Side-chain recognition between an antibody Fv and an archaeal RelE/ParE family toxin

The target was an archaeal RelE/ParE family toxin from a type II toxin-antitoxin system, or possibly one domain of it. Its binding site combined the N-terminus, a helix end with its following loop, and neighbouring strands.

Target sequence: MAWKVRYHKKAIKFLEKLDEGKRSILLSKIQELVNSLESGVLPIQRMDIKRLKGVWDGFLRLRVGEVRIIFKINVEDETIFIYSIHFREKVY

Starting Fv: VH: QVQLVQSGAEVKKPGASVKVSCKGSGYTFASFVTHWVRQAPGQRLEWIGEIYVFFGLAKYNQKFKGRVTLTVDISASTAYMELSSLRSEDTAVYYCARGQGNRRGDIWGQGTLVTVSS VL: DVVMTQSPLSLPVTPGEPASISCRSSQSLVFRDGTNRLNWYLQKPGQSPQLLIYGASNRASGVPDRFSGSGSGTDFTLKISRVEAEDVGVYYCMQSSQKPHTFGQGTKVEIK

Computed backbone of the complex, before any changes:
């Protein structure tokens, strides 16, 4: 009955390479997303989420500072699938 | 003032479809789940489903699978429920309601009577 | 589906007297966060339902303190300490611990 989180291997690898402080912040934001789905209330002022389009249709992006979390929600399975996590690419 | 305003009563023949609208005002529509509930004459309330408005994702009571579709137009602050292949037993008042945490249905629409008769 | 059973189904009352309505669920309503996912609604004649109690015991905004809820797990009670004429209508319990959300049969409260 509770929402589950699943991670793609590349998201796990990204998290493993972060220092503990940054990893904790990202995991806390993912937990906040879980809580929002379980409660049915999305605190828009605290979460920066956008729906993606085109080939990424059905995916969402959560921004946490310089980090982007790409994820998908399956309401039938009550599962959040964390597809990838990456830094914003800088242009030089 | 927080409110939900629904579209007017409908009379339909068996086999037709109906689409009921529910416009929210006085609150951030996208921040809340919108539920749909119906009540046949003299019967208990029956949960149809819910839509996570921001995500545009709906969960349905399996009793209605394949016949009900929940959608939203966030820019219009409006939720929609479409019920197809209508039967006489679908005659009911259809309500939308806001969900807020464990306070399911803290605000309800006025109801929309849908009558299905041949 | 979680079955919700209310008792009594009809409750004639005299104004000024207390009233009590029971609601039982076929499964525990304790959610993963430890809260009881049981709400009470009043549907006055000709009106939409209105939320009275959420989380088994919390009064919704604007609900008079003569209404109180109690219970946990599978057994829940709504009490009205002194019934008033405007309290007539059908009272429903609803569980939201599992989907589909399900309602009790309703308890019709009326002045005798």
């Amino acid at each position: 009955m509770a929402w589950k989180v699943r991670y793609h291997k590349k998201a796990i690898k990204f998290l493993e390479k972060l220092d503990e402080g940054k990893r904790s912040i990202l995991l806390s934001k993912i937990q906040e997303l879980v809580n929002s789905l379980e409660s049915g209330v999305l605190p828009i002022q605290r979460m920066d989420i956008k729906r993606l389009k085109g080939v990424w249709d059905g995916f969402l992006r959560l921004r946490v500072g310089e980090v982007r979390i790409i994820f998908k929600i399956n309401v039938e399975d009550e599962t959040i699938f964390i597809y990838s996590i990456h830094f914003r690419e800088k242009v030089y | 003032q927080v409110q939900l305003v629904q579209s007017g009563a409908e009379v339909k023949k068996p086999g037709a479809s109906v689409k009921v609208s529910c416009k929210g005002s006085g609150y951030t529509f996208a921040s809340f789940v919108t539920h749909w509930v119906r009540q046949a004459p003299g019967q208990r309330l029956e949960w149809i489903g819910e839509i996570y408005v921001f995500f545009g994702l709906a969960k349905y009571n399996q009793k209605f699978k394949g016949r009900v579709t929940l959608t939203v137009d966030i820019s219009a602050s409006t939720a929609y429920m479409e019920l197809s292949s209508l039967r006489s037993e679908d005659t009911a008042v259809y309500y939308c309601a806001r969900g807020q945490g464990n306070r399911r249905g803290d605000i309800w629409g006025q109801g929309t009577l849908v009558t299905v008769s041949s | 589906d979680v079955v919700m059973t209310q008792s009594p189904l009809s409750l004639p009352v005299t104004p000024g007297e207390p009233a009590s309505i029971s609601c039982r669920s076929s499964q525990s309503l304790v959610f993963r966060d430890g809260t009881n996912r049981l709400n009470w609604y009043l549907q006055k004649p000709g009106q939409s339902p209105q939320l009275l109690i959420y989380g088994a015991s919390n009064r919704a905004s604007g609900v008079p303190d003569r209404f109180s809820g109690s219970g946990s797990g599978t057994d829940f009670t709504l009490k009205i300490s002194r019934v008033e004429a405007e309290d007539v209508g059908v009272y429903y319990c609803m569980q939201s611990s599992q989907k589909p959300h399900t309602f009790g049969q309703g308890t019709k409260v009326e002045i005798k």

All structures and binding effects described here were predicted by computation, not measured. Numbering runs sequentially along each chain. Binder residues are marked VH or VL, and unmarked residues belong to the target. Each mutant was made from and compared with the template, the best design up to that point.

VH p.Leu57Met replaced a CDR-H2 leucine that rested against Ile73 and Val75. It was predicted to be tolerated, and the template stayed. Methionine kept only the Val75 contact, suggesting that packing on Ile73 from here was dispensable.

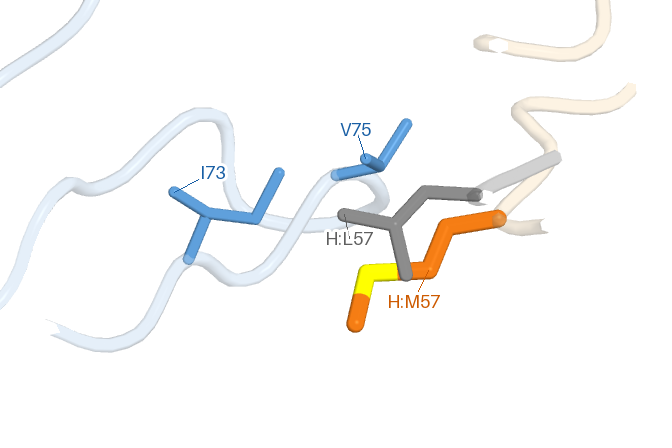
VH p.Leu57Met, with the old side chain gray, the new one orange, and target Ile73 and Val75 blue. In every panel, a dashed line is a polar contact in that particular model; only those that persist from model to model count as bonds in the text.

VH p.Thr28Arg/p.Phe55Tyr altered a CDR-H1 threonine that grazed Ile44 and a CDR-H2 phenylalanine lodged among Leu37, Leu42, Ile49, Leu60 and Ile73. Predicted affinity decreased sharply, and no reliable pose emerged. A hydroxyl may have been costly in such nonpolar surroundings, although the arginine could also have contributed.

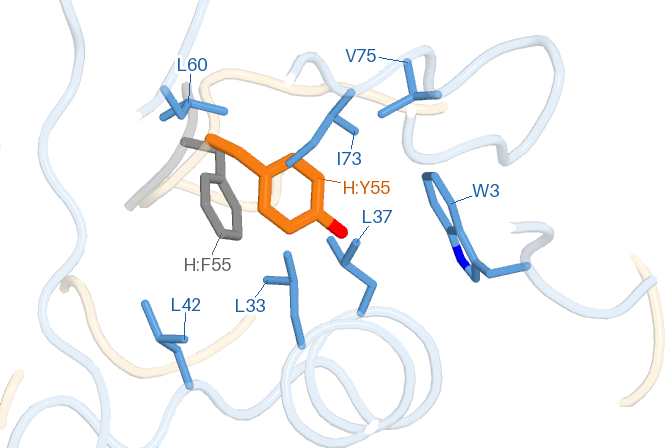
VH p.Phe55Tyr, laid onto the template's pose, among target residues including Leu37, Leu42, Leu60 and Ile73.

VH p.Lys59Gly removed a CDR-H2 side chain in faint contact with Val75, Glu76 and Glu78. Predicted affinity was essentially unchanged, and lysine was retained. Glycine still brushed Val75, and the lysine had apparently supplied little.

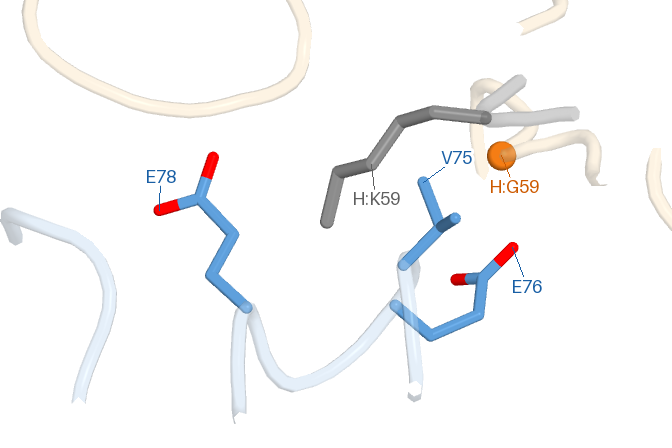
VH p.Lys59Gly beside target Val75, Glu76 and Glu78.

VH p.Leu57Ile/VL p.Ser97Ile changed the leucine on Ile73 and Val75, together with a CDR-L3 serine that skimmed Met1. The pair was predicted to be severely damaging. The Fv could not be placed with confidence, so contacts offered no explanation; branching near the backbone may have fitted poorly at either position.

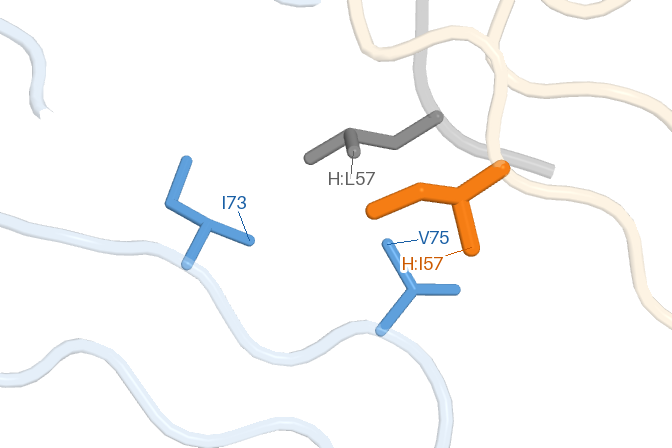
VH p.Leu57Ile beside target Ile73 and Val75.

VH p.Leu57Gln/VL p.His101Phe exchanged the same leucine and a CDR-L3 histidine without lasting target contact. Predicted affinity increased, and this mutant became the template. VH Gln57 still lay against Val75 and also hydrogen-bonded to the backbone of Ile73 and Val75, while VH Arg104 gained a bond to the Glu38 backbone. The amide plausibly satisfied main-chain groups that leucine could only cover, though neither replacement was tested alone.

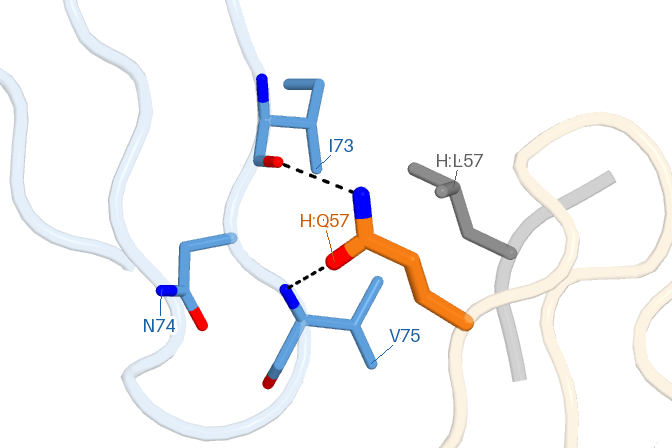
VH p.Leu57Gln beside target Ile73, Asn74 and Val75.

VL p.Ser97Phe enlarged the serine at the edge of Met1. It was predicted to be tolerated but was not adopted. The ring scarcely reached Met1 either, which probably explained its lack of effect.

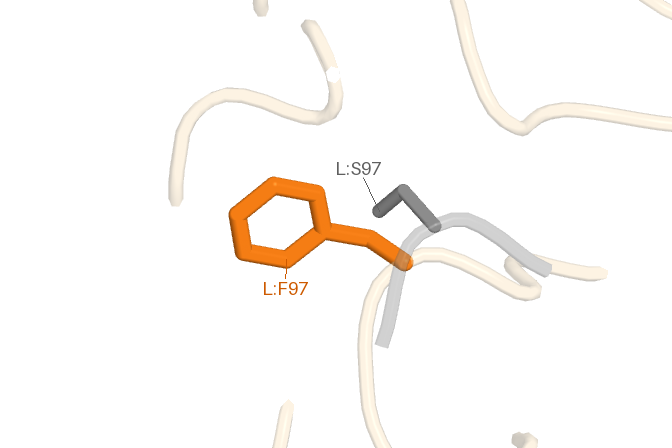
VL p.Ser97Phe, with no target residue near enough to be drawn.

VH p.Gln57Leu/VL p.Ala60Phe replaced the glutamine bonded to Ile73 and Val75 and a CDR-L2 alanine that made no stable contact. The result was a decrease in predicted affinity. Leucine packed against both target residues but lacked the hydrogen bonds. Since VL Phe101 remained, this supported a role for the glutamine, with VL Phe60 as a possible confounder.

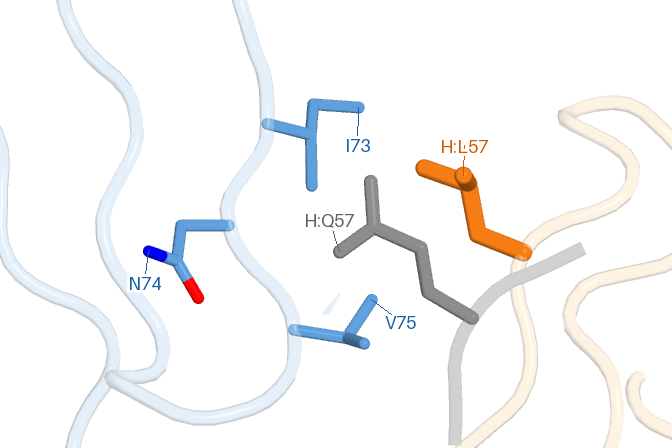
VH p.Gln57Leu beside target Ile73, Asn74 and Val75.

VH p.Tyr52Arg/VL p.Arg32Gly involved two loops. The CDR-H2 tyrosine touched Trp3, Leu37 and Val75 and bonded to the Leu37 backbone; the CDR-L1 arginine touched Ala2 and formed a salt bridge with Glu38. Predicted affinity decreased greatly, leaving no trustworthy pose. A charge in place of a ring on a nonpolar patch was one likely cause, perhaps compounded by the lost VL side chain.

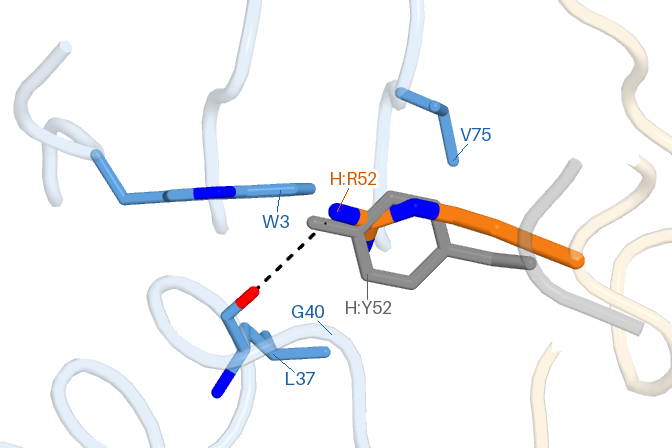
VH p.Tyr52Arg beside target Trp3, Leu37, Gly40 and Val75.

VH p.Gln100Tyr/VL p.Arg32Tyr replaced a CDR-H3 glutamine lying on Val41 and the arginine paired with Glu38. Predicted affinity held level, so the template stood. The tyrosines preserved the Val41 and Ala2 contacts, respectively. The salt bridge disappeared and therefore seemed inessential.

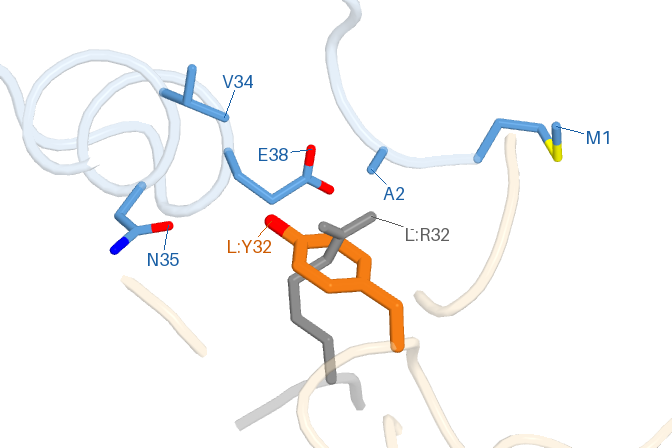
VL p.Arg32Tyr near target Met1, Ala2, Val34, Asn35 and Glu38.

VH p.Tyr52Leu/VL p.Arg32Tyr combined that same VL replacement with a change to the tyrosine on Trp3, Leu37 and Val75. This mutant was predicted to be damaging. Leucine reached Trp3 and Val75 but lost both packing and hydrogen bonding with Leu37. Because VL Tyr32, again on Ala2, had been tolerated in the preceding mutant, the smaller VH side chain was the likelier cause.

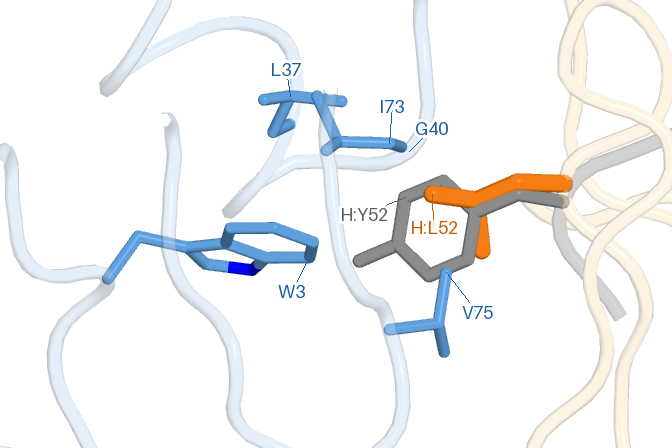
VH p.Tyr52Leu beside target Trp3, Leu37, Gly40, Ile73 and Val75.

VH p.Phe55Tyr/VL p.Ser97Val modified the ring seated among Leu37, Leu42, Leu60 and Ile73, and the serine near Met1. A large decrease in predicted affinity followed. The tyrosine left Leu37 and Leu42 and bonded to the Gly58 backbone, while CDR-H1 lost its main-chain bonds to Gly40 and Leu42. The hydroxyl may have found a polar partner only by shifting the interface. Both mutants carrying it fared very poorly, although neither isolated it.

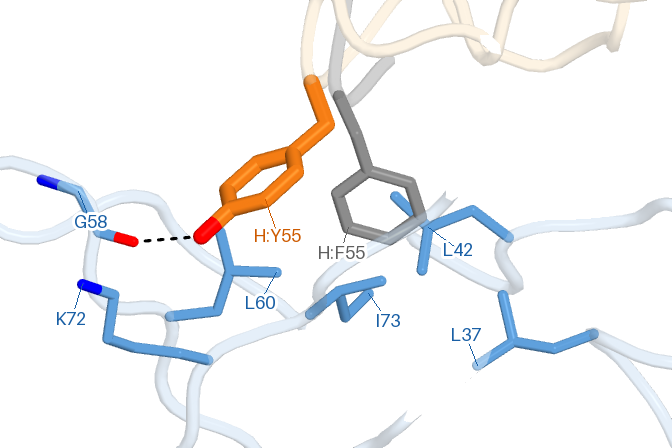
VH p.Phe55Tyr among target Leu37, Leu42, Gly58, Leu60, Lys72 and Ile73.

VH p.Ser31Ile/p.Arg104Phe changed a CDR-H1 serine whose backbone paired with that of Leu42, and a CDR-H3 arginine bonded to the backbone of Glu38 and Ser39. The combination was predicted to be tolerated and was not carried forward. Isoleucine kept the main-chain bond and added packing on Ile44, whereas phenylalanine made no persistent contact. Gain and loss may have cancelled, or both may have been small.

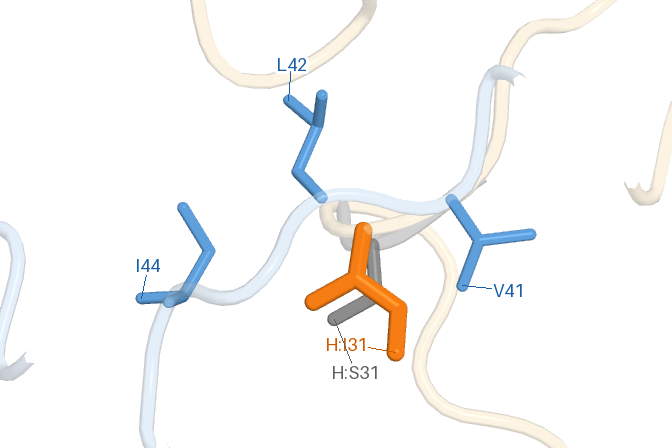
VH p.Ser31Ile beside target Val41, Leu42 and Ile44.

VH p.Tyr52Trp/p.Gly101Pro replaced the tyrosine bonded to Leu37 and a CDR-H3 glycine that shared a main-chain bond with Ser39. The pair was predicted to be advantageous and became the template. Tryptophan gave up the hydrogen bond but covered Gly40 and Val41 as well as Trp3, Leu37 and Val75. Proline had no steady contact, so the broader ring was the more evident explanation, though stiffening of CDR-H3 could also have helped.

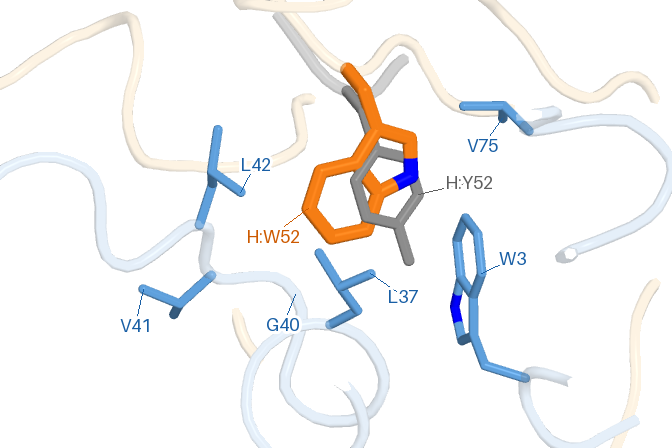
VH p.Tyr52Trp beside target Trp3, Leu37, Gly40, Val41, Leu42 and Val75.

VH p.Phe54Leu exchanged a CDR-H2 residue that touched Leu42, Ile44, Ile49, Lys50, Arg51 and Leu60 and made a backbone hydrogen bond with Arg51. Predicted affinity decreased. Leucine lost Ile49, Lys50 and that bond, suggesting that this wide surface needed the reach of a ring.

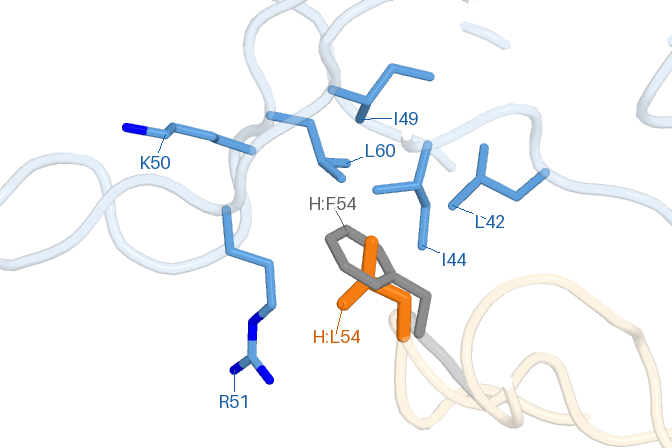
VH p.Phe54Leu beside target Leu42, Ile44, Ile49, Lys50, Arg51 and Leu60.

VH p.Phe55Leu made the same exchange next door, where the ring contacted Leu42, Leu60 and Ile73. Here predicted affinity increased, giving a new template. Leucine retained Leu42 and Ile73, and VH Gln100 gained contact with Gly40. The leucine's own contacts did not explain the gain; a smaller nonpolar group perhaps let the neighbouring loops settle better.

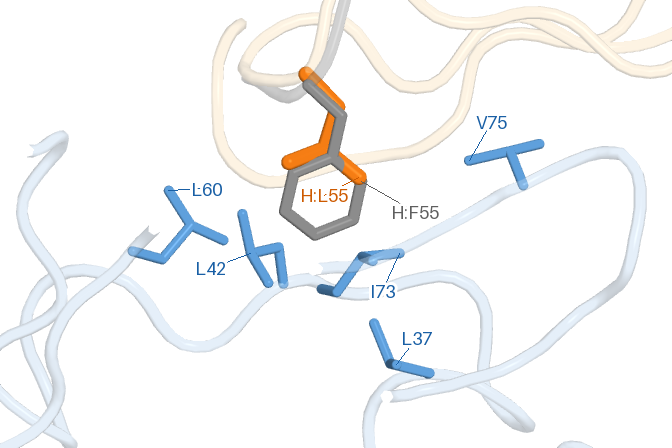
VH p.Phe55Leu among target Leu37, Leu42, Leu60, Ile73 and Val75.

VH p.Ala30Met/p.Phe54Gln altered a CDR-H1 alanine just within reach of Ile44 and the ring then lying on Leu42, Ile44 and Arg51. The mutant was predicted to be damaging. Methionine found no stable partner, glutamine kept only Ile44, and CDR-H1 lost its bonds to Gly40 and Leu42. A new main-chain bond from VH Asn102 to Ser39 evidently did not compensate. Removal of the ring was the probable cause, consistent with VH p.Phe54Leu.

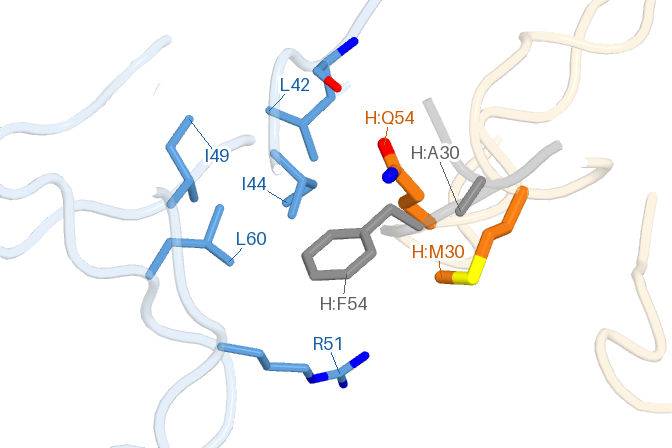
VH p.Ala30Met/p.Phe54Gln near target Leu42, Ile44, Ile49, Arg51 and Leu60.

The best design overall carried VH p.Tyr52Trp/p.Phe55Leu/p.Leu57Gln/p.Gly101Pro and VL p.His101Phe. Its predicted affinity was far higher than that of the starting Fv, and its interface was modelled with confidence.

Final Fv: VH: QVQLVQSGAEVKKPGASVKVSCKGSGYTFASFVTHWVRQAPGQRLEWIGEIWVFLGQAKYNQKFKGRVTLTVDISASTAYMELSSLRSEDTAVYYCARGQPNRRGDIWGQGTLVTVSS VL: DVVMTQSPLSLPVTPGEPASISCRSSQSLVFRDGTNRLNWYLQKPGQSPQLLIYGASNRASGVPDRFSGSGSGTDFTLKISRVEAEDVGVYYCMQSSQKPFTFGQGTKVEIK

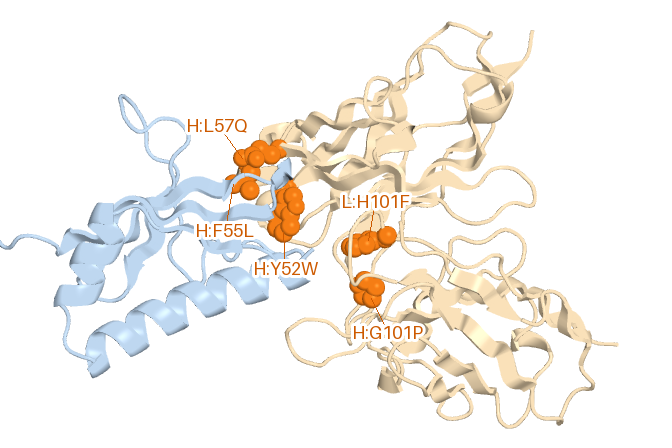
The whole final complex, with the target pale blue, the binder pale orange and side chains that differ from the start as orange spheres.

The predictions favored an interface centred on CDR-H2. They preferred a broad aromatic at VH 52 over Trp3, Leu37 and the Gly40 loop, phenylalanine at VH 54 across Leu42, Ile44 and Arg51, and a compact nonpolar residue at VH 55 against Leu42 and Ile73. At VH 57 they preferred an amide able to bond to the backbone of Ile73 and Val75. The preferences for VH Trp52 and VH Gln57 rested on paired replacements and were less certain. Main-chain bonds from VH Ser31 to Leu42 and from VH Val33 to Gly40 completed this core, while VH 59 and the salt bridge from VL 32 allowed more freedom.

The predictions disfavored arginine or leucine at VH 52, loss of the ring at VH 54, a hydroxyl at VH 55, and the combination of isoleucines at VH 57 and VL 97. They also argued against replacements that drew CDR-H1 away from the target loop spanning Gly40 to Leu42.